RsfS is a bacterial ribosomal silencing factor, a small protein that keeps the two ribosomal subunits from joining. The version targeted here came from Candidatus Kinetoplastibacterium, and the binder was a nanobody.

Target sequence: MCIDKLQQNIIEILEDLKSQDIVILDTKSNTILFDKMIITTSSSNRHGRAIATNLYKTKNKLNKSIKIEGVENGDWIIVDLEDIVVHIMQKDYRDLYDLESLWNK

Starting nanobody: QVQLVESGGALVQPGGSLRLSCAASGFTFDDVVIRWYRQAPGKEREWVAGMLTISGLISYEDSVKGRFTISRDDARNTVYLQMNSLKPEDTAVYYCNVTKGKKYWGQGTQVTVSS

A model of the two together, with the target as the first chain:
Amino acid sequence: MCIDKLQQNIIEILEDLKSQDIVILDTKSNTILFDKMIITTSSSNRHGRAIATNLYKTKNKLNKSIKIEGVENGDWIIVDLEDIVVHIMQKDYRDLYDLESLWNK
Amino acid sequence: QVQLVESGGALVQPGGSLRLSCAASGFTFDDVVIRWYRQAPGKEREWVAGMLTISGLISYEDSVKGRFTISRDDARNTVYLQMNSLKPEDTAVYYCNVTKGKKYWGQGTQVTVSS
Repeated sequence: MCIDKLQQNIIEILEDLKSQDIVILDTKSNTILFDKMIITTSSSNRHGRAIATNLYKTKNKLNKSIKIEGVENGDWIIVDLEDIVVHIMQKDYRDLYDLESLWNK
Repeated sequence: QVQLVESGGALVQPGGSLRLSCAASGFTFDDVVIRWYRQAPGKEREWVAGMLTISGLISYEDSVKGRFTISRDDARNTVYLQMNSLKPEDTAVYYCNVTKGKKYWGQGTQVTVSS
């Protein structure tokens, strides 16, 4: 599956689950480990875990190995889909870590 | 108790190199955001470089890109900023900042680039 189609599938899941403030960042100039990072806001730990679970359930459809790391009791969940890494963060954690400021667009 | 200590600042001639260190105690760099800032006299603090450690993502401010390199040594619990091809405009106090549940700052280390 090409990265644009993978991105589209991920975005559809995030939108269907009502995650907020989806940001897509091109990381090719910043790392060789993956090509894109997606950051989105969850409304609760339960909501964040539901998003991560739904992304995981699509691994065969996406034809990807998926790893999930649940940082700080679900406040910041990282879903590694090889070419794309998804960060699911509650608002206060997203504001504190400010991952977007690390990007040089 | 969390503590960050910068070191390695010095007086150096233009074109020279320095390596700054930021040693951490009280936590590890497993899942943090590391940022280097600098502040020249009479100016606001500006971002220089950053690293998201969980993914190895690294970014640089445009004026230092290609000259500065951020890295880390987990065994020493230390982050580095390798600064090459130094210019007078790089003169500043350099600060290490780490975000892990909250923001932590070091005391700063003075870099002076002067002929």

The site combined a helical stretch of the target around Leu96, Tyr97 and Leu102, a strand surface bearing Trp76 and Ile78, and a loop running through Asn30, Thr31 and Phe34. Both chains are numbered sequentially, with no antibody numbering scheme.

All structures and binding effects below were predicted by computer, and none is an experimental result. Each mutant was built on, and compared with, the best design so far, called the working design.

## Arg35Tyr

In the binder's CDR1, Arg35 hydrogen-bonded to the target's Ser101 and to the backbone of Tyr97 and Asp98, and lay against Leu102. Replacing it with tyrosine had a strongly negative predicted effect. The mutant could not be placed reliably on the target, probably because a rigid ring with one hydroxyl cannot reproduce arginine's fan of hydrogen-bond donors. Arg35 stayed.

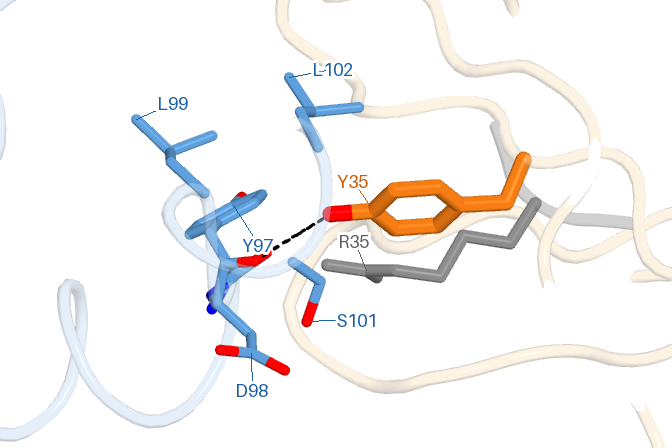
Arg35Tyr beside target residues Tyr97, Asp98 and Ser101, with the old side chain gray, the new one orange and the target's residues blue. The close-ups each come from a single predicted structure, whose polar contacts are dashed; the text follows the consensus of the predictions, so the two can differ.

## Leu57Val

Leu57, in CDR2, rested against the target's Thr27, Asn30, Thr31, Phe34 and Trp103. The predicted effect of shortening it was positive, and this mutant became the working design.

Valine still touched the target's Asn30, Phe34 and Trp103. Next door, binder Ile58 gained a backbone-to-backbone hydrogen bond with Asn30, although binder Val33 lost touch with target Leu102. A smaller side chain may have let the two backbones settle closer.

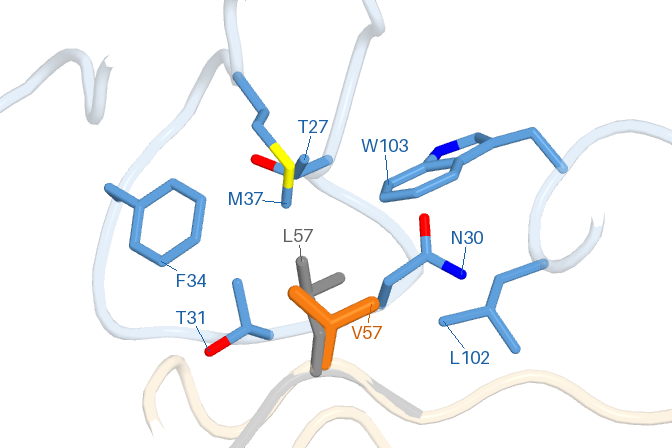
Leu57Val among target residues Asn30, Phe34 and Trp103.

## Ile58Lys

The binder's Ile58 held target Asn30 through its backbone. With lysine there, the predicted effect was neutral, so isoleucine remained. The same hydrogen bonds persisted, as might be expected when the main chain does the work.

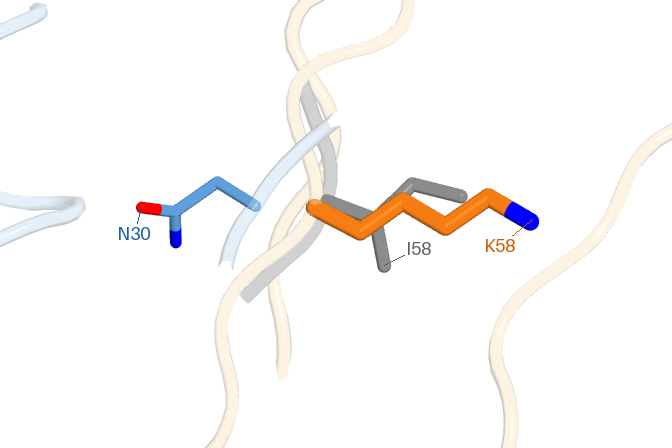
Ile58Lys next to target Asn30.

## Val32Ser/Gly56Asn

Val32 in CDR1 had no consistent contact with the target, while Gly56 in CDR2 only grazed the target's Asn30 and Thr31. Together the changes had a positive predicted effect, and both were carried forward. The new residues touched no more than the old ones had, so the contacts do not explain the gain, and neither change can take the credit alone.

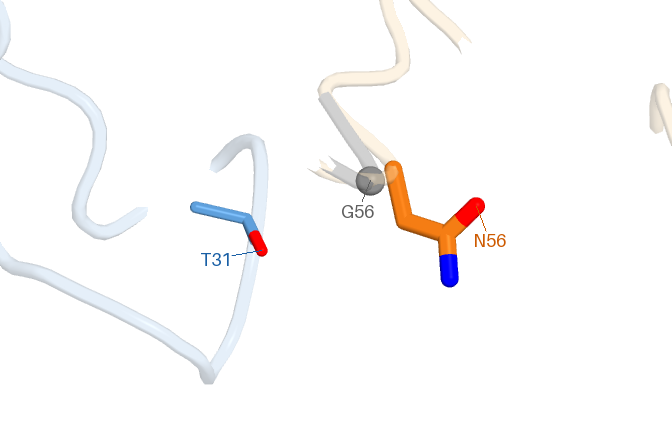
Gly56Asn near target Thr31.

## Gly50Ile/Lys103Leu

The binder's Gly50 brushed target Leu102, and its CDR3 residue Lys103 leaned on target Leu96. This pair's predicted effect was large and negative, and it was dropped.

Ile50 pressed against the target's Ser101 and Leu102, and binder Val57 also reached Leu102, while Leu103 hardly met Leu96. Crowding at position 50 or weaker packing at 103 could have been responsible.

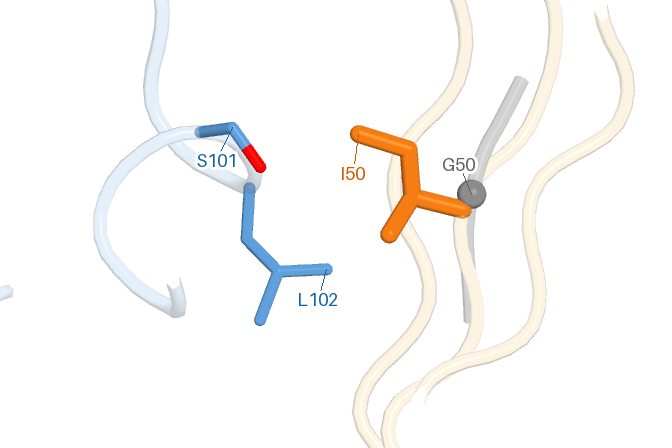
Gly50Ile beside target Ser101 and Leu102.

## Val57Gln

In the working design, Val57 nestled against the target's Asn30, Thr31, Phe34 and Trp103. Glutamine had a negative predicted effect, so valine stayed.

Gln57 kept the aromatic contacts and hydrogen-bonded to target Thr27, but binder Ile58 lost its backbone bonds to Asn30. As with leucine, a longer side chain seemed to hinder that pairing.

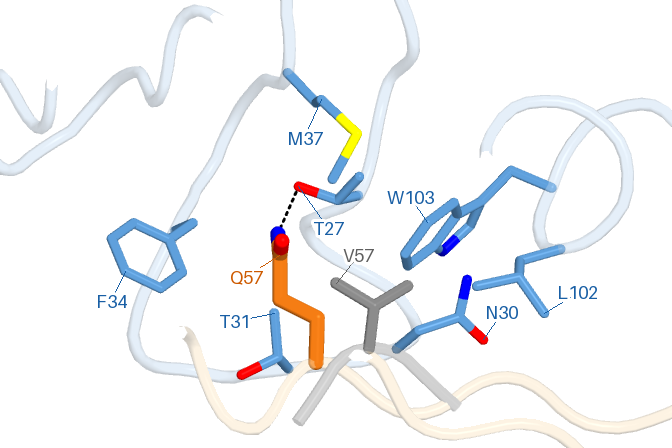
Val57Gln among target residues Thr27, Asn30, Phe34 and Trp103.

## Ser55Leu

Ser55 in CDR2 touched target Phe34 and made a backbone hydrogen bond to target Thr31. The predicted effect of leucine was negligible, and it was not adopted. It reached the target's Val85 as well as Phe34, but the Thr31 bond disappeared, perhaps an even trade.

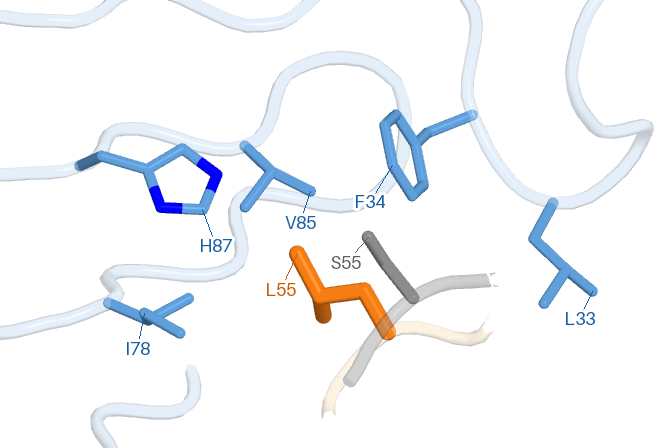
Ser55Leu near target Phe34 and Val85.

## Ile54Phe

Also in CDR2, Ile54 sat on target Ile78. Enlarging it to phenylalanine gave a neutral predicted effect, leaving the working design as it was. The ring extended to target Val85, while binder Lys103 came off target Leu96. This hydrophobic patch apparently had room for more bulk without rewarding it.

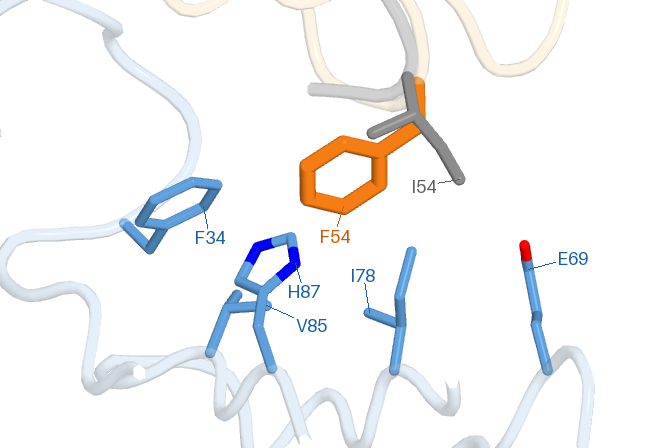
Ile54Phe near target Ile78 and Val85.

## Ile58Gln/Ser59Glu

Alongside binder Ile58 and its bonds to target Asn30, Ser59 touched target Leu102 and hydrogen-bonded to its backbone. Changing both had a sharply negative predicted effect, and neither change was kept.

Gln58 preserved the backbone bonds. Glu59 bonded to the target's Asn30 and lay against Leu102 and Lys105, but lost the bond to the Leu102 backbone. Since position 58 had tolerated lysine, a carboxylate beside a hydrophobic surface was the likelier problem, though it was not tried alone.

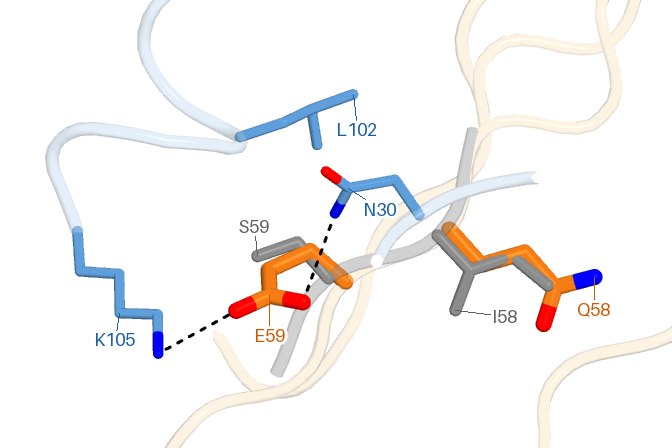
Ile58Gln/Ser59Glu with target Asn30, Leu102 and Lys105.

## Asn56Leu

The binder's Asn56 only skimmed the target's Asn30 and Thr31. Leucine's predicted effect was about nil, so asparagine remained. Leu56 made a backbone hydrogen bond to target Thr31 and met target Leu33, but these extra contacts brought no evident benefit.

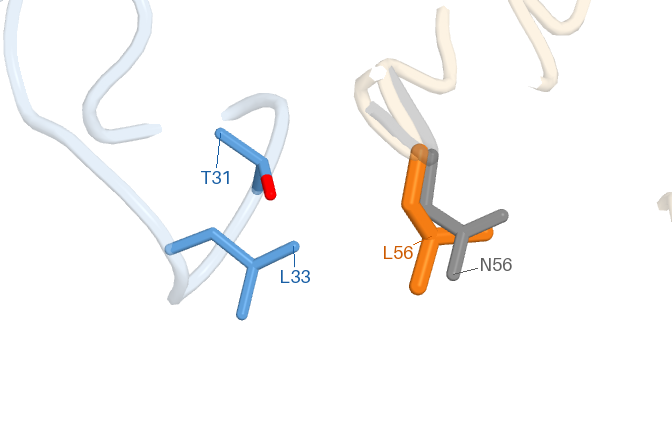
Asn56Leu beside target Thr31 and Leu33.

## Arg35Glu/Ile58Leu

This mutant altered both binder Arg35, bonded to the target's Tyr97, Asp98 and Ser101, and binder Ile58, paired with target Asn30. The predicted effect was strongly negative, and the pair was discarded.

No dependable binding arrangement emerged. Glutamate cannot donate hydrogen bonds to backbone carbonyls and might be repelled by target Asp98. Given the earlier tyrosine result, losing Arg35 was the probable cause, although Leu58 could have contributed.

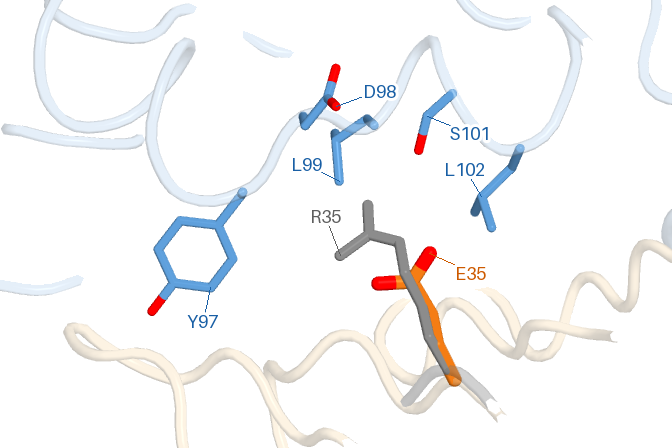
Arg35Glu, laid onto the earlier design's pose, near target Tyr97, Asp98 and Ser101.

## Thr99Leu

In CDR3, Thr99 fitted against the target's Leu96 and Tyr97. A large negative effect was predicted for leucine, and threonine stayed. The mutant's position on the target was uncertain, so no new contacts could be assigned. The space may have been too tight for a longer side chain.

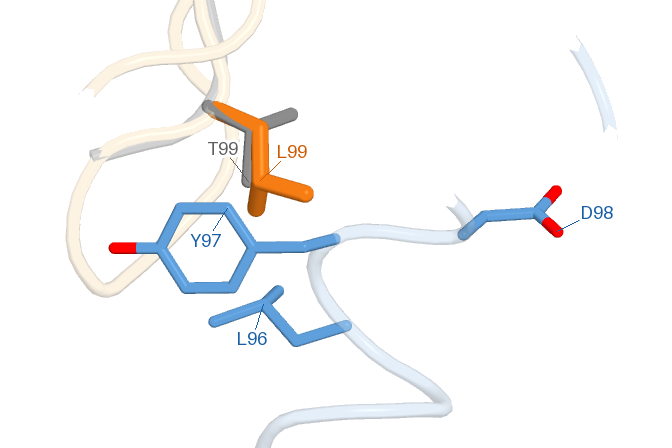
Thr99Leu, laid onto the earlier design's pose, near target Leu96 and Tyr97.

## Asp31Tyr/Ser59Ile

Asp31 in CDR1 made only glancing contact with the target's Trp76 and Tyr97, while binder Ser59 bonded to the backbone of target Leu102. The combined predicted effect was neutral, and the mutant was set aside.

Tyr31 hydrogen-bonded to target Glu69 and touched Ile78. Ile59 lay against the target's Asn30, Leu102 and Trp103, but serine's hydrogen bond was gone, as was a bond from binder Ile58 to Asn30. Gains and losses may have cancelled.

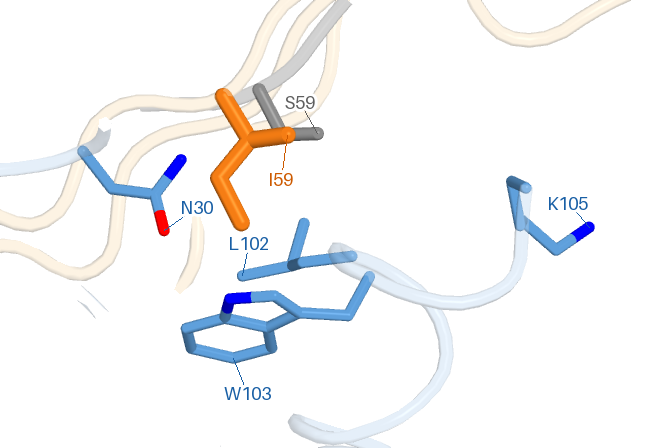
Ser59Ile among target Asn30, Leu102 and Trp103.

## Asp31Lys

Here the binder's Asp31, at the fringe of the target's Trp76 and Tyr97, was changed alone. Lysine produced a positive predicted effect and joined the working design.

Lys31 lay along target Trp76 and hydrogen-bonded to its backbone. Its long, amine-tipped chain probably supplied both packing and a donor that aspartate lacked. Reversing the charge near target Glu69 may also have helped.

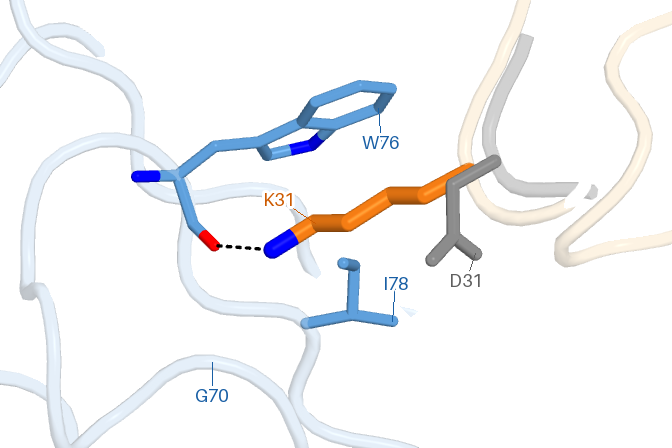
Asp31Lys near target Gly70, Trp76 and Ile78.

## Ser55Leu with Lys31 present

In the updated design, binder Ser55 still touched target Phe34. Leucine again had essentially no predicted effect and was left out. It added target Val85, and binder Lys103 bonded to the backbone of target Leu96, but binder Leu52 lost contact with target Met37, possibly offsetting those additions.

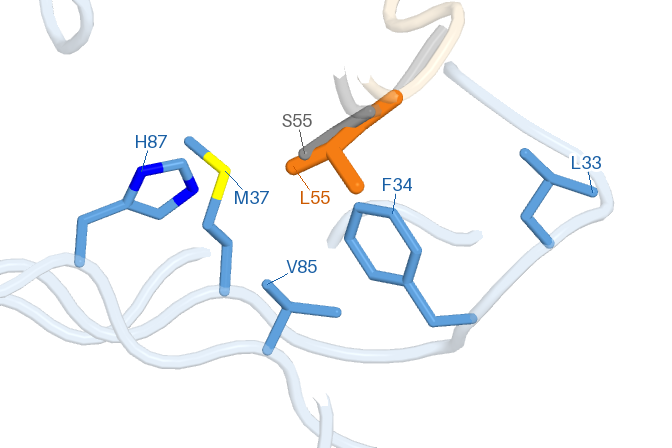
Ser55Leu near target Phe34, Met37 and Val85.

## Phe29Leu/Lys102Ala

The binder's Phe29, in CDR1, made no lasting target contact, and its Lys102, in CDR3, just brushed target Leu96. The predicted effect was neutral, and both original residues stayed. Their replacements were equally uninvolved, consistent with positions that contributed little to the interface.

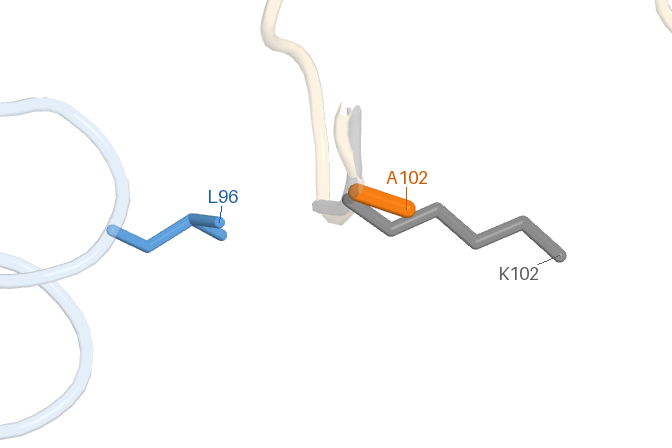
Lys102Ala near target Leu96.

## Ile58Lys with Lys31 present

Binder Ile58 remained paired with target Asn30. Swapping in lysine once more had no appreciable predicted effect, and isoleucine was retained. The backbone hydrogen bonds survived, again suggesting that this side chain mattered little.

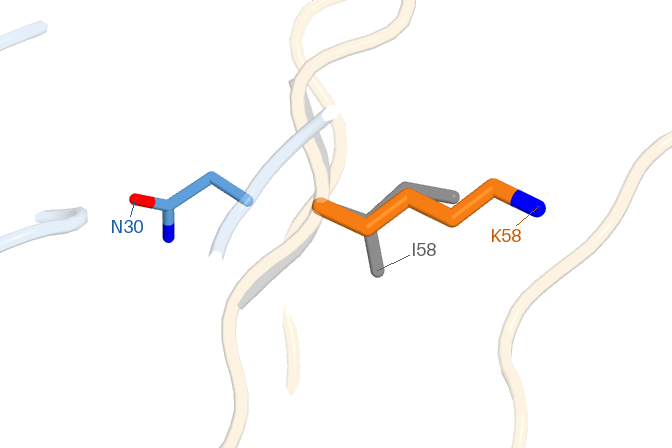
Ile58Lys beside target Asn30.

## The design and its target

The best design overall carried Asp31Lys/Val32Ser/Gly56Asn/Leu57Val. Relative to the starting nanobody, the predicted effect was large and positive, and the interface was modelled with confidence.

Final nanobody: QVQLVESGGALVQPGGSLRLSCAASGFTFDKSVIRWYRQAPGKEREWVAGMLTISNVISYEDSVKGRFTISRDDARNTVYLQMNSLKPEDTAVYYCNVTKGKKYWGQGTQVTVSS

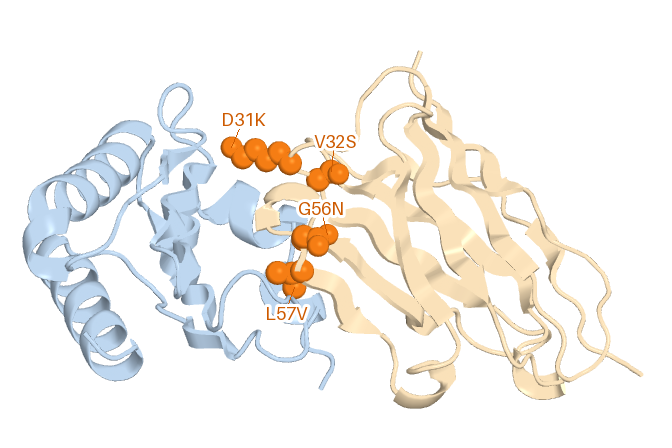
The final complex, with the target pale blue, the binder pale orange and the side chains that differ from the start as orange spheres.

Along the target's helical stretch, the predictions favored arginine at binder position 35, donating hydrogen bonds to Ser101 and the backbone of Tyr97 and Asp98. They also favored a compact threonine at binder position 99, with binder Val33, Gly101 and Lys103 completing the grip on the target's Leu96 and Tyr97.

At the target's Asn30 loop, they favored a short hydrophobic residue at binder position 57 and intact backbone pairing from position 58. On the strand surface, they favored a long, positively charged donor at binder position 31 against target Trp76, beside hydrophobic packing from binder Leu52 and Ile54. Binder Ser32 and Asn56 were favored as a pair, for unclear reasons.

The predictions argued against replacing binder Arg35 or lengthening binder residues 57 and 99. Bulk at position 50, leucine at 103 and glutamate at 59 deserve caution, though each was seen only alongside another change. Extra hydrophobic contact from binder positions 54 to 56 earned no predicted advantage.